Scientist: The target is a NUDIX domain-containing protein from an Actinomycetes bacterium: MSLSAWRSCPVCASPLQGDASHVACPACGFEQYENPAATTLALVVRGDELLLVRRAQAPRTGLWDTIGGFVDPGETAEDCVRRELREEVGAEIAGLVPLGTFASTYGETGRRTLGIAFVCRLVGDGALRLSDENDAARWFALDDLPELAFADGDDAVAALRADRAALTARLR

The starting design is a 65-residue minibinder: DIDEFIDIVVYQLVNLYQVEEEVAKRIRKIFKKNPKALKKLKKKLKPYEKNKRVKKAVKKVLKKH

The two are predicted to dock like this:
């Protein structure tokens, strides 16, 4: 939803002023910026394989996705990746290397996101424990991946493939 | 208008995982007087019902003080 469609202040009901990038209420001081939401993508590797999870929830139910999610207030992107791995698959990170950032959209509303991607390695080979957000987890050959749920996942995988040797050496 | 207000609240819950406390007070007041507005909010939030961050935000907004 564009901010330019907002007419009345959600705090005081007075008319809003602004445009698609910023609205403000002259009466009470409420304002809203159209900022992309920060998300993380964890490209979890094992040799030539990438760990993907199959989405059990909207949006894009049934498609494969990288592990990750929205960054909470007060946490770093690195904190978010560690938290999301624990939450989604019950795993701890042994290595974490920045990959880059990627713009995308999320859900039926097309919410703009800024994806912050990392290449990751897990502690051990222990069994993964899935949350109800995903109904499967599987290792795929990096050169034979299924359709991914979101464009930032595709872009992050392309970036990983372009610099894989250097990135995986840094995980060690 | 009530439909616009609901859309703004949904935007904030889904995108920001919170609303300002004054907005939350206004939400609770409106829904006490307008049960159809609450049903509309719940319908618009249905796609996010298993999203842990959105669920937490919705619980906080509907919590009384």

Where do they meet?

Colleague: The binder's first helix lies across target W6 and P10 and reaches target E34 and R111. Its second helix meets the target loop around P10 and V11. All structures and binding effects here are computed, not measured.

Scientist: Binder Y11 touches target W6 and hydrogen-bonds to target E34. Binder Q12 grazes target F30 and Q32, while binder E20 and E22 touch target F30 and V11 respectively. Is binding preserved, improved, or reduced following Y11L, Q12T, E20D and E22N?

Colleague: Greatly reduced, the prediction says. No reliable pose emerges. Leucine cannot make tyrosine's hydrogen bond, which may contribute.

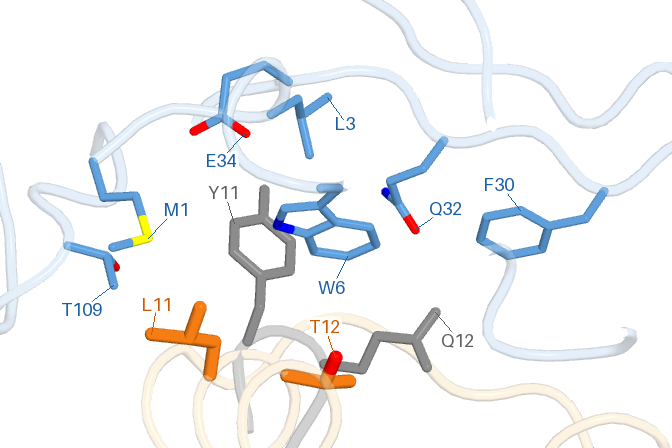
Y11L and Q12T near target W6, F30, Q32 and E34, with old side chains gray, new ones orange and target residues blue. Dashes in these pictures mark polar contacts in a single prediction; the description keeps to bonds found in a majority of the models.

Scientist: Binder E4 rests on target W6 and R7 and bonds to the target backbone at R7 and S8. Binder Y48 grazes target T109. Do E4D and Y48M compromise recognition?

Colleague: Yes, predicted recognition is compromised. The pose is uncertain, but the shorter aspartate may fall short of that backbone.

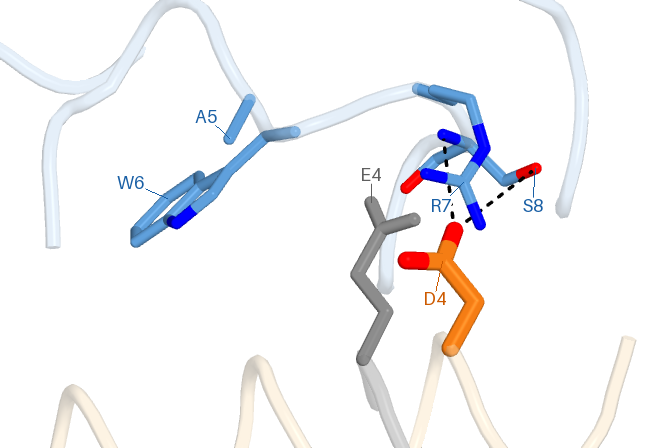
E4D near target W6, R7 and S8.

Scientist: With binder E4 still on that backbone and binder E22 on target V11, would the E4H, E22R mutant outcompete the starting design?

Colleague: Yes, it is predicted to, and it becomes the running best. Histidine keeps the backbone bonds and adds contact with target M1 and S8, while arginine bonds to the backbone of target C28. Binder D1 gains a salt bridge to target R7. These gains may outweigh some packing lost at binder E20 and V23.

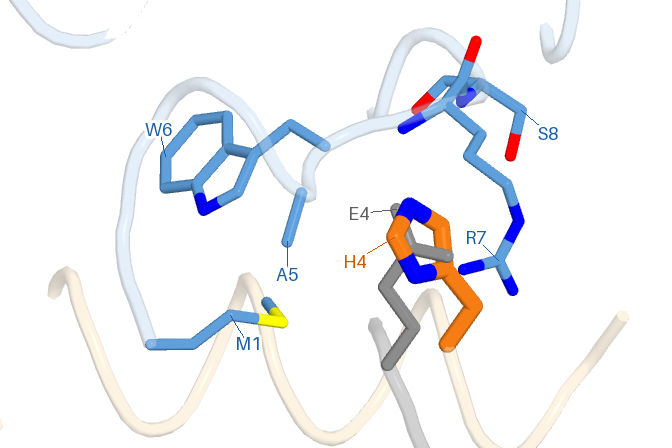
E4H near target M1, W6, R7 and S8.

Scientist: Binder I8 sits against target W6 and P10, binder Y11 bonds to target E34, and binder E20 now only grazes target V11 and F30. How do I8A, Y11H and E20Y change affinity?

Colleague: They probably lower it sharply, and the modelled binder finds no dependable position. Smaller side chains at 8 and 11 may leave target W6 poorly covered.

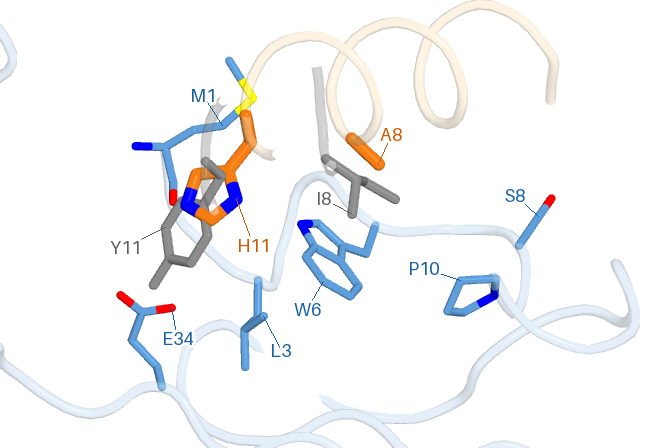
Y11H and I8A near target W6, P10 and E34.

Scientist: Binder H4 holds target W6 through S8, binder D7 touches target M1, and binder Y11 spans target W6 and E34. Is binding preserved, improved, or reduced following H4A, D7F and Y11R?

Colleague: Predicted binding is greatly reduced, with no settled pose. Alanine has no side-chain hydrogen bonds to offer, and arginine may be a poor substitute for the ring despite the target glutamate nearby.

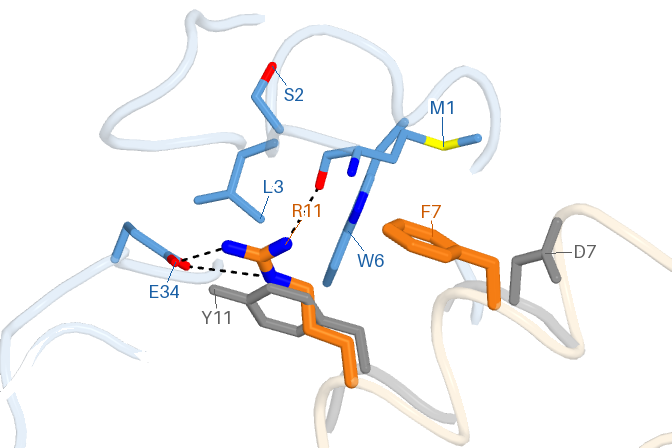
Y11R and D7F near target M1, W6 and E34.

Scientist: Binder Q12 bonds to target Q32, and binder Y17 touches target F70 and bonds to target R111. Binder E20 grazes target F30, and binder R22 bonds to target C28. Do Q12E, Y17V, E20R and R22V compromise recognition?

Colleague: Yes, it is expected to suffer. The new arginine bonds to target E31 and Q32, but the old hydrogen bonds at binder 12, 17 and 22 disappear, and binder R26 loses its bond to target C9. The losses seem to dominate.

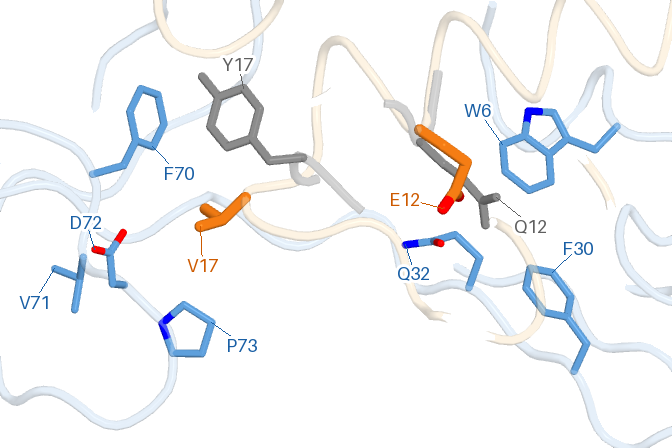
Y17V and Q12E near target W6, Q32, F70 and P73.

Scientist: Binder N15 bonds through its backbone to target R111, and binder R22 reaches target V11 and C28. Would the N15S, R22Q mutant outcompete the running best?

Colleague: No, it is predicted to lose. Serine still bonds to target R111, though binder Y17 stops doing so. Glutamine keeps target V11 but misses target C28, perhaps for lack of reach.

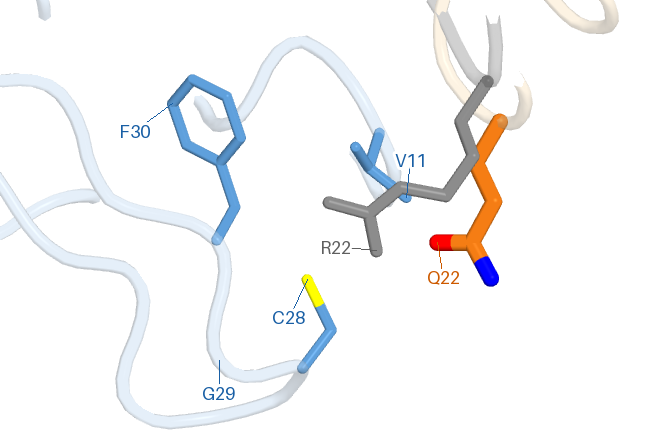
R22Q near target V11 and C28.

Scientist: Binder I8 and Y11 cover target W6, binder Y17 meets target F70 and R111, and binder R26 bonds to the target backbone at C9 and P10. How do I8T, Y11E, Y17L and R26N change affinity?

Colleague: Predicted affinity falls steeply, and the pose is unresolved. Asparagine may be too short for those backbone bonds, and the new glutamate could repel target E34.

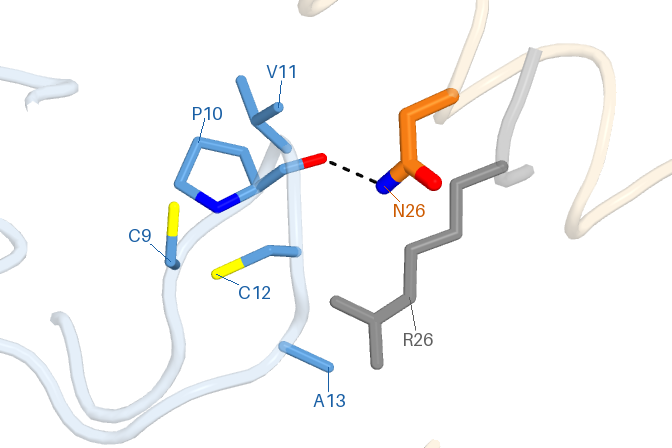
R26N near target C9, P10 and V11.

Scientist: Binder Q12 bonds to target Q32, binder Y48 leans on target T109, and binder K52 pairs with target E133. Is binding preserved, improved, or reduced following Q12M, Y48W and K52R?

Colleague: Greatly reduced in the prediction. Without a trustworthy pose the cause is unclear, though tryptophan's bulk and the loss of glutamine's polar tip are candidates.

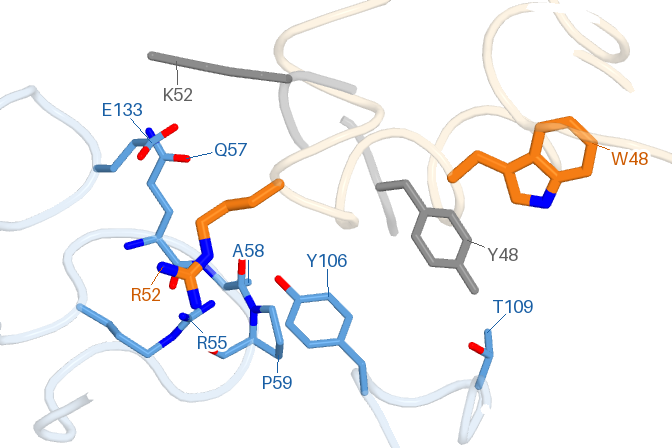
K52R and Y48W laid onto the earlier design's pose, near target T109 and E133.

Scientist: Binder L16 grazes target Q32 and R111. Binder R53 contacts target F70 and forms salt bridges with target D72 and E84, close to the positive target R83. Do L16Q and R53H compromise recognition?

Colleague: No, predicted recognition is about the same, so the running best stands. Glutamine bonds to target Q32 and histidine to target D72. Those bonds, with less charge repulsion, may offset the lost salt bridges.

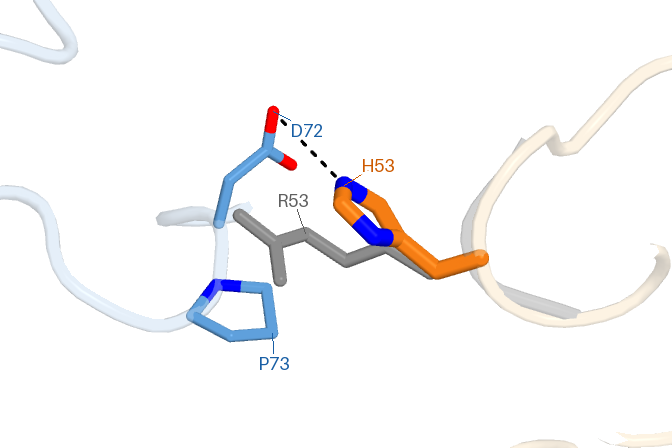
R53H near target D72 and P73, with the old binder laid onto the new pose.

Scientist: Binder D7 touches target M1, binder V14 and E20 make only glancing contact, and binder R26 holds target C9 and P10. Would the D7N, V14N, E20L, R26V mutant outcompete the running best?

Colleague: No, it is expected to lose badly, and it has no convincing pose. Valine cannot replace arginine's hydrogen bonds, which is one plausible cause.

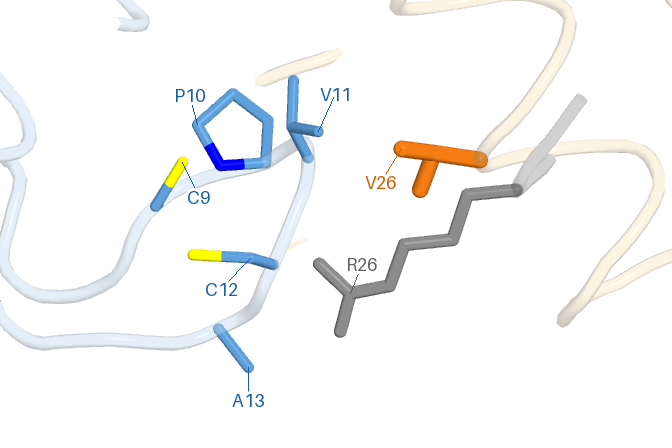
R26V laid onto the earlier design's pose, near target C9 and P10.

Scientist: Binder Q12 bonds to target Q32, binder N15 bonds to target R111, and binder L16 grazes both partners. Binder N51 has no steady contact. How do Q12L, N15M, L16F and N51E change affinity?

Colleague: They are predicted to raise it, and this mutant becomes the running best. Leucine rests on target W6 and Q32, methionine adds target T109 while keeping target R111, and phenylalanine covers target Q32 and E34. The glutamate finds no steady partner. Fuller nonpolar packing probably helps, though no edit is isolated.

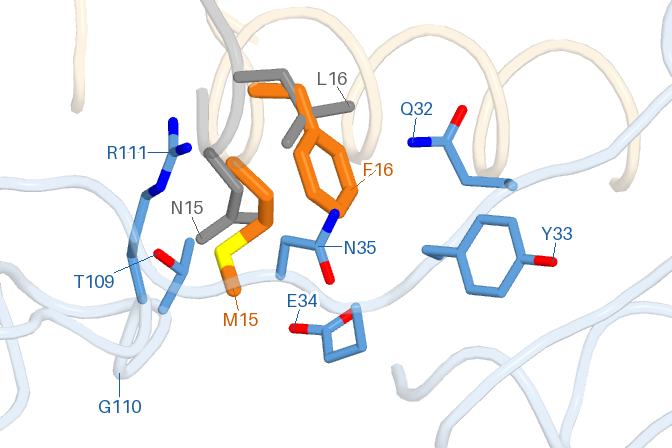
N15M and L16F near target Q32, E34, T109 and R111.

Scientist: Binder V23 nestles against target P10 and F30, while binder R26 bonds to target C9 and P10. Is binding preserved, improved, or reduced following V23E and R26L?

Colleague: Computed binding is greatly reduced, with no clear pose. The pair plausibly puts a charge against a nonpolar patch while removing bonds to the target backbone.

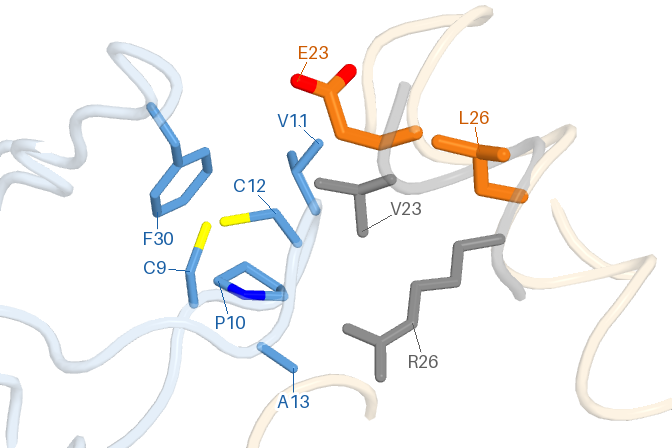
R26L and V23E laid onto the earlier design's pose, near target C9, P10 and F30.

Scientist: Binder F5 touches target P10, binder E49 has no steady partner, and binder R53 now simply rests on target F70. Do F5L, E49M and R53H compromise recognition?

Colleague: No, predicted recognition improves, and all three are carried forward. Leucine keeps target P10, histidine keeps target F70, and methionine makes no lasting contact. The contacts do not explain the gain.

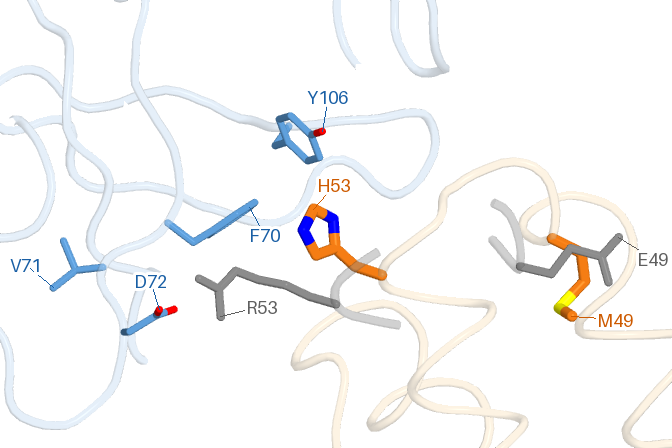
R53H and E49M with target F70, D72 and Y106.

Scientist: Binder V14 and M15 touch target T109, binder M15 and Y17 touch target R111, and binder R22 reaches target V11 and C28. Would the V14L, M15Y, Y17I, R22I mutant outcompete the running best?

Colleague: No, it is predicted to lose by a wide margin. Contacts with target T109 and R111 survive, but binder I22 disengages and binder R26 loses its bonds to target C9 and P10. A loosened second helix may be responsible.

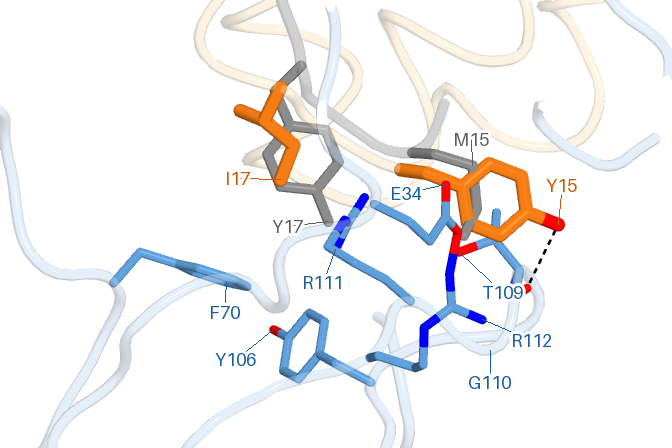
M15Y and Y17I near target F70, T109 and R111.

Scientist: Binder I8 touches target W6 and P10, binder Y11 spans target M1, W6 and E34, and binder K52 pairs with target E133. How do I8V, Y11P and K52R change affinity?

Colleague: They lower predicted affinity greatly. Valine keeps its partners and arginine adds salt bridges to target E84 and E87, but proline retains only target W6. Losing the bond to target E34, and perhaps straining the helix, likely costs more.

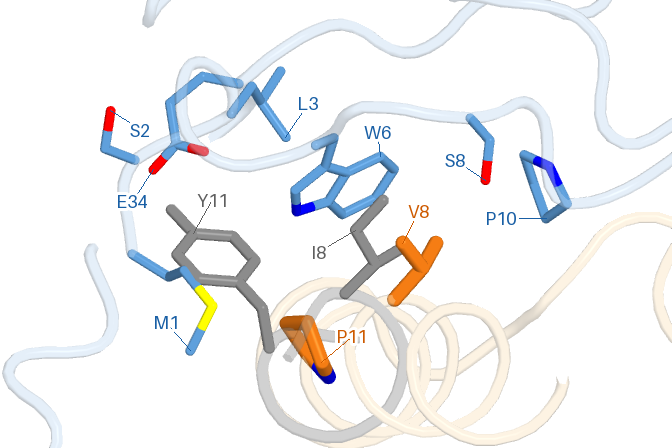
Y11P and I8V near target M1, W6, P10 and E34.

Scientist: Binder D3, K39 and K55 have no steady target contacts. Is binding preserved, improved, or reduced following D3E, K39E and K55R?

Colleague: Preserved, by the prediction, and the running best stays. The replacements also lack steady contacts, which probably explains why even a charge reversal is tolerated.

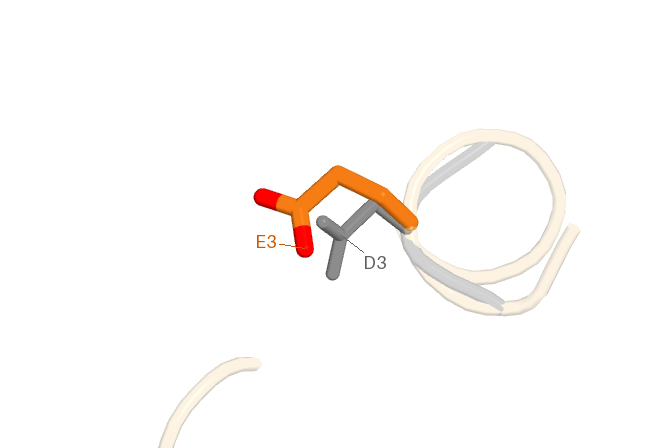
D3E, with no target residue close enough to be drawn.

Scientist: Binder L12 touches target W6 and Q32. Binder F16 covers target Q32 and E34 and bonds through its backbone to target R111. Do L12M and F16V compromise recognition?

Colleague: Yes, modelled recognition is severely compromised. Methionine trades target Q32 for target F30, valine only brushes target Q32, and binder Y11 loses its packing against target E34. That strand seems to need fuller coverage.

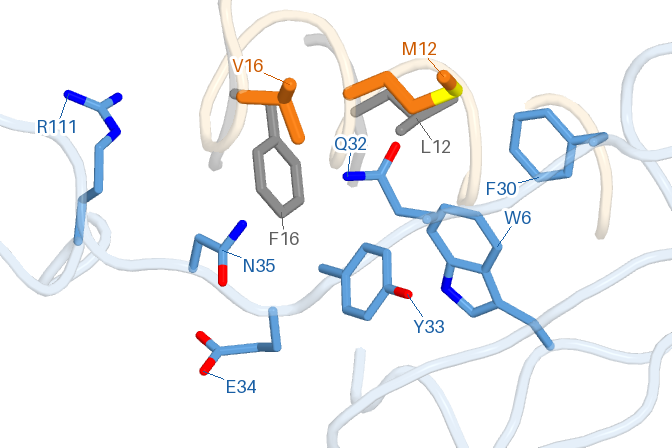
F16V and L12M near target W6, F30, Q32 and E34.

Scientist: Binder M15 lies on target T109 and R111, binder R22 holds target V11 and C28, and binder K50 grazes target A58. Would the M15E, R22F, K50W mutant outcompete the running best?

Colleague: No, it is expected to fall far behind. Glutamate bonds to target T109 and tryptophan settles on target A58, P59 and Y106, but phenylalanine finds no steady partner. That loss, with packing lost at binder Y11 and V14, may outweigh the additions.

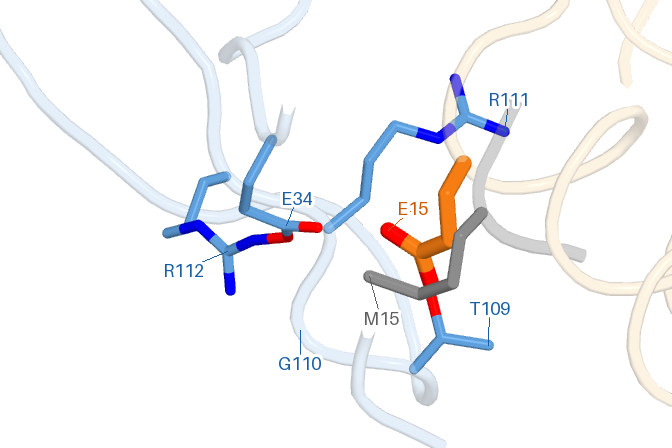
M15E near target T109 and R111.

Scientist: Which design is best overall?

Colleague: The one carrying E4H, F5L, Q12L, N15M, L16F, E22R, E49M, N51E and R53H: DIDHLIDIVVYLLVMFYQVEERVAKRIRKIFKKNPKALKKLKKKLKPYMKEKHVKKAVKKVLKKH

It is predicted to bind far better than the start, and its interface is modelled with confidence.

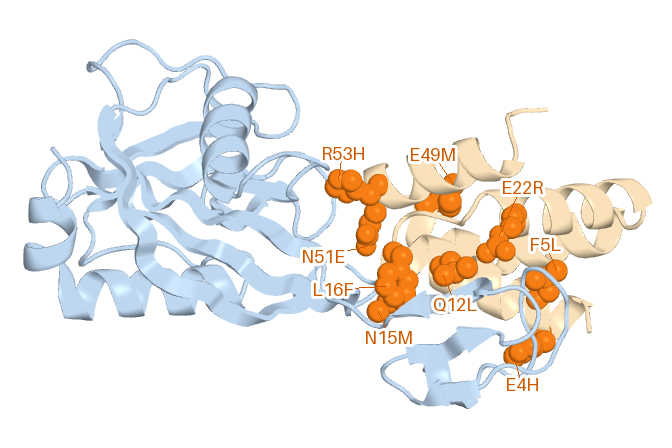
The whole final complex, with the target pale blue, the binder pale orange and side chains that differ from the start as orange spheres.

Scientist: What does this target want from a binder?

Colleague: The edits come in groups, so individual preferences are inferences. On the first helix, the predictions favor H4 for bonding to the target backbone at R7, nonpolar L5, I8 and L12 around target W6 and P10, and Y11, whose ring packs while its hydroxyl can reach target E34. They also favor substantial nonpolar side chains farther along: binder M15 against target T109 and R111, and binder F16 over target Q32 and E34. Binder Y17 extends that surface to target F70.

On the second helix, they favor long hydrogen-bond donors, with binder R22 and R26 reaching the target backbone at C28, C9 and P10, and a small nonpolar binder V23 between them.

They disfavor mutants that replace binder Y11 or either of those arginines, shrink binder I8 or F16, or put a charge at binder position 23. Extra salt bridges or packing from binder positions 50 to 52 are not predicted to make up for losses in this core.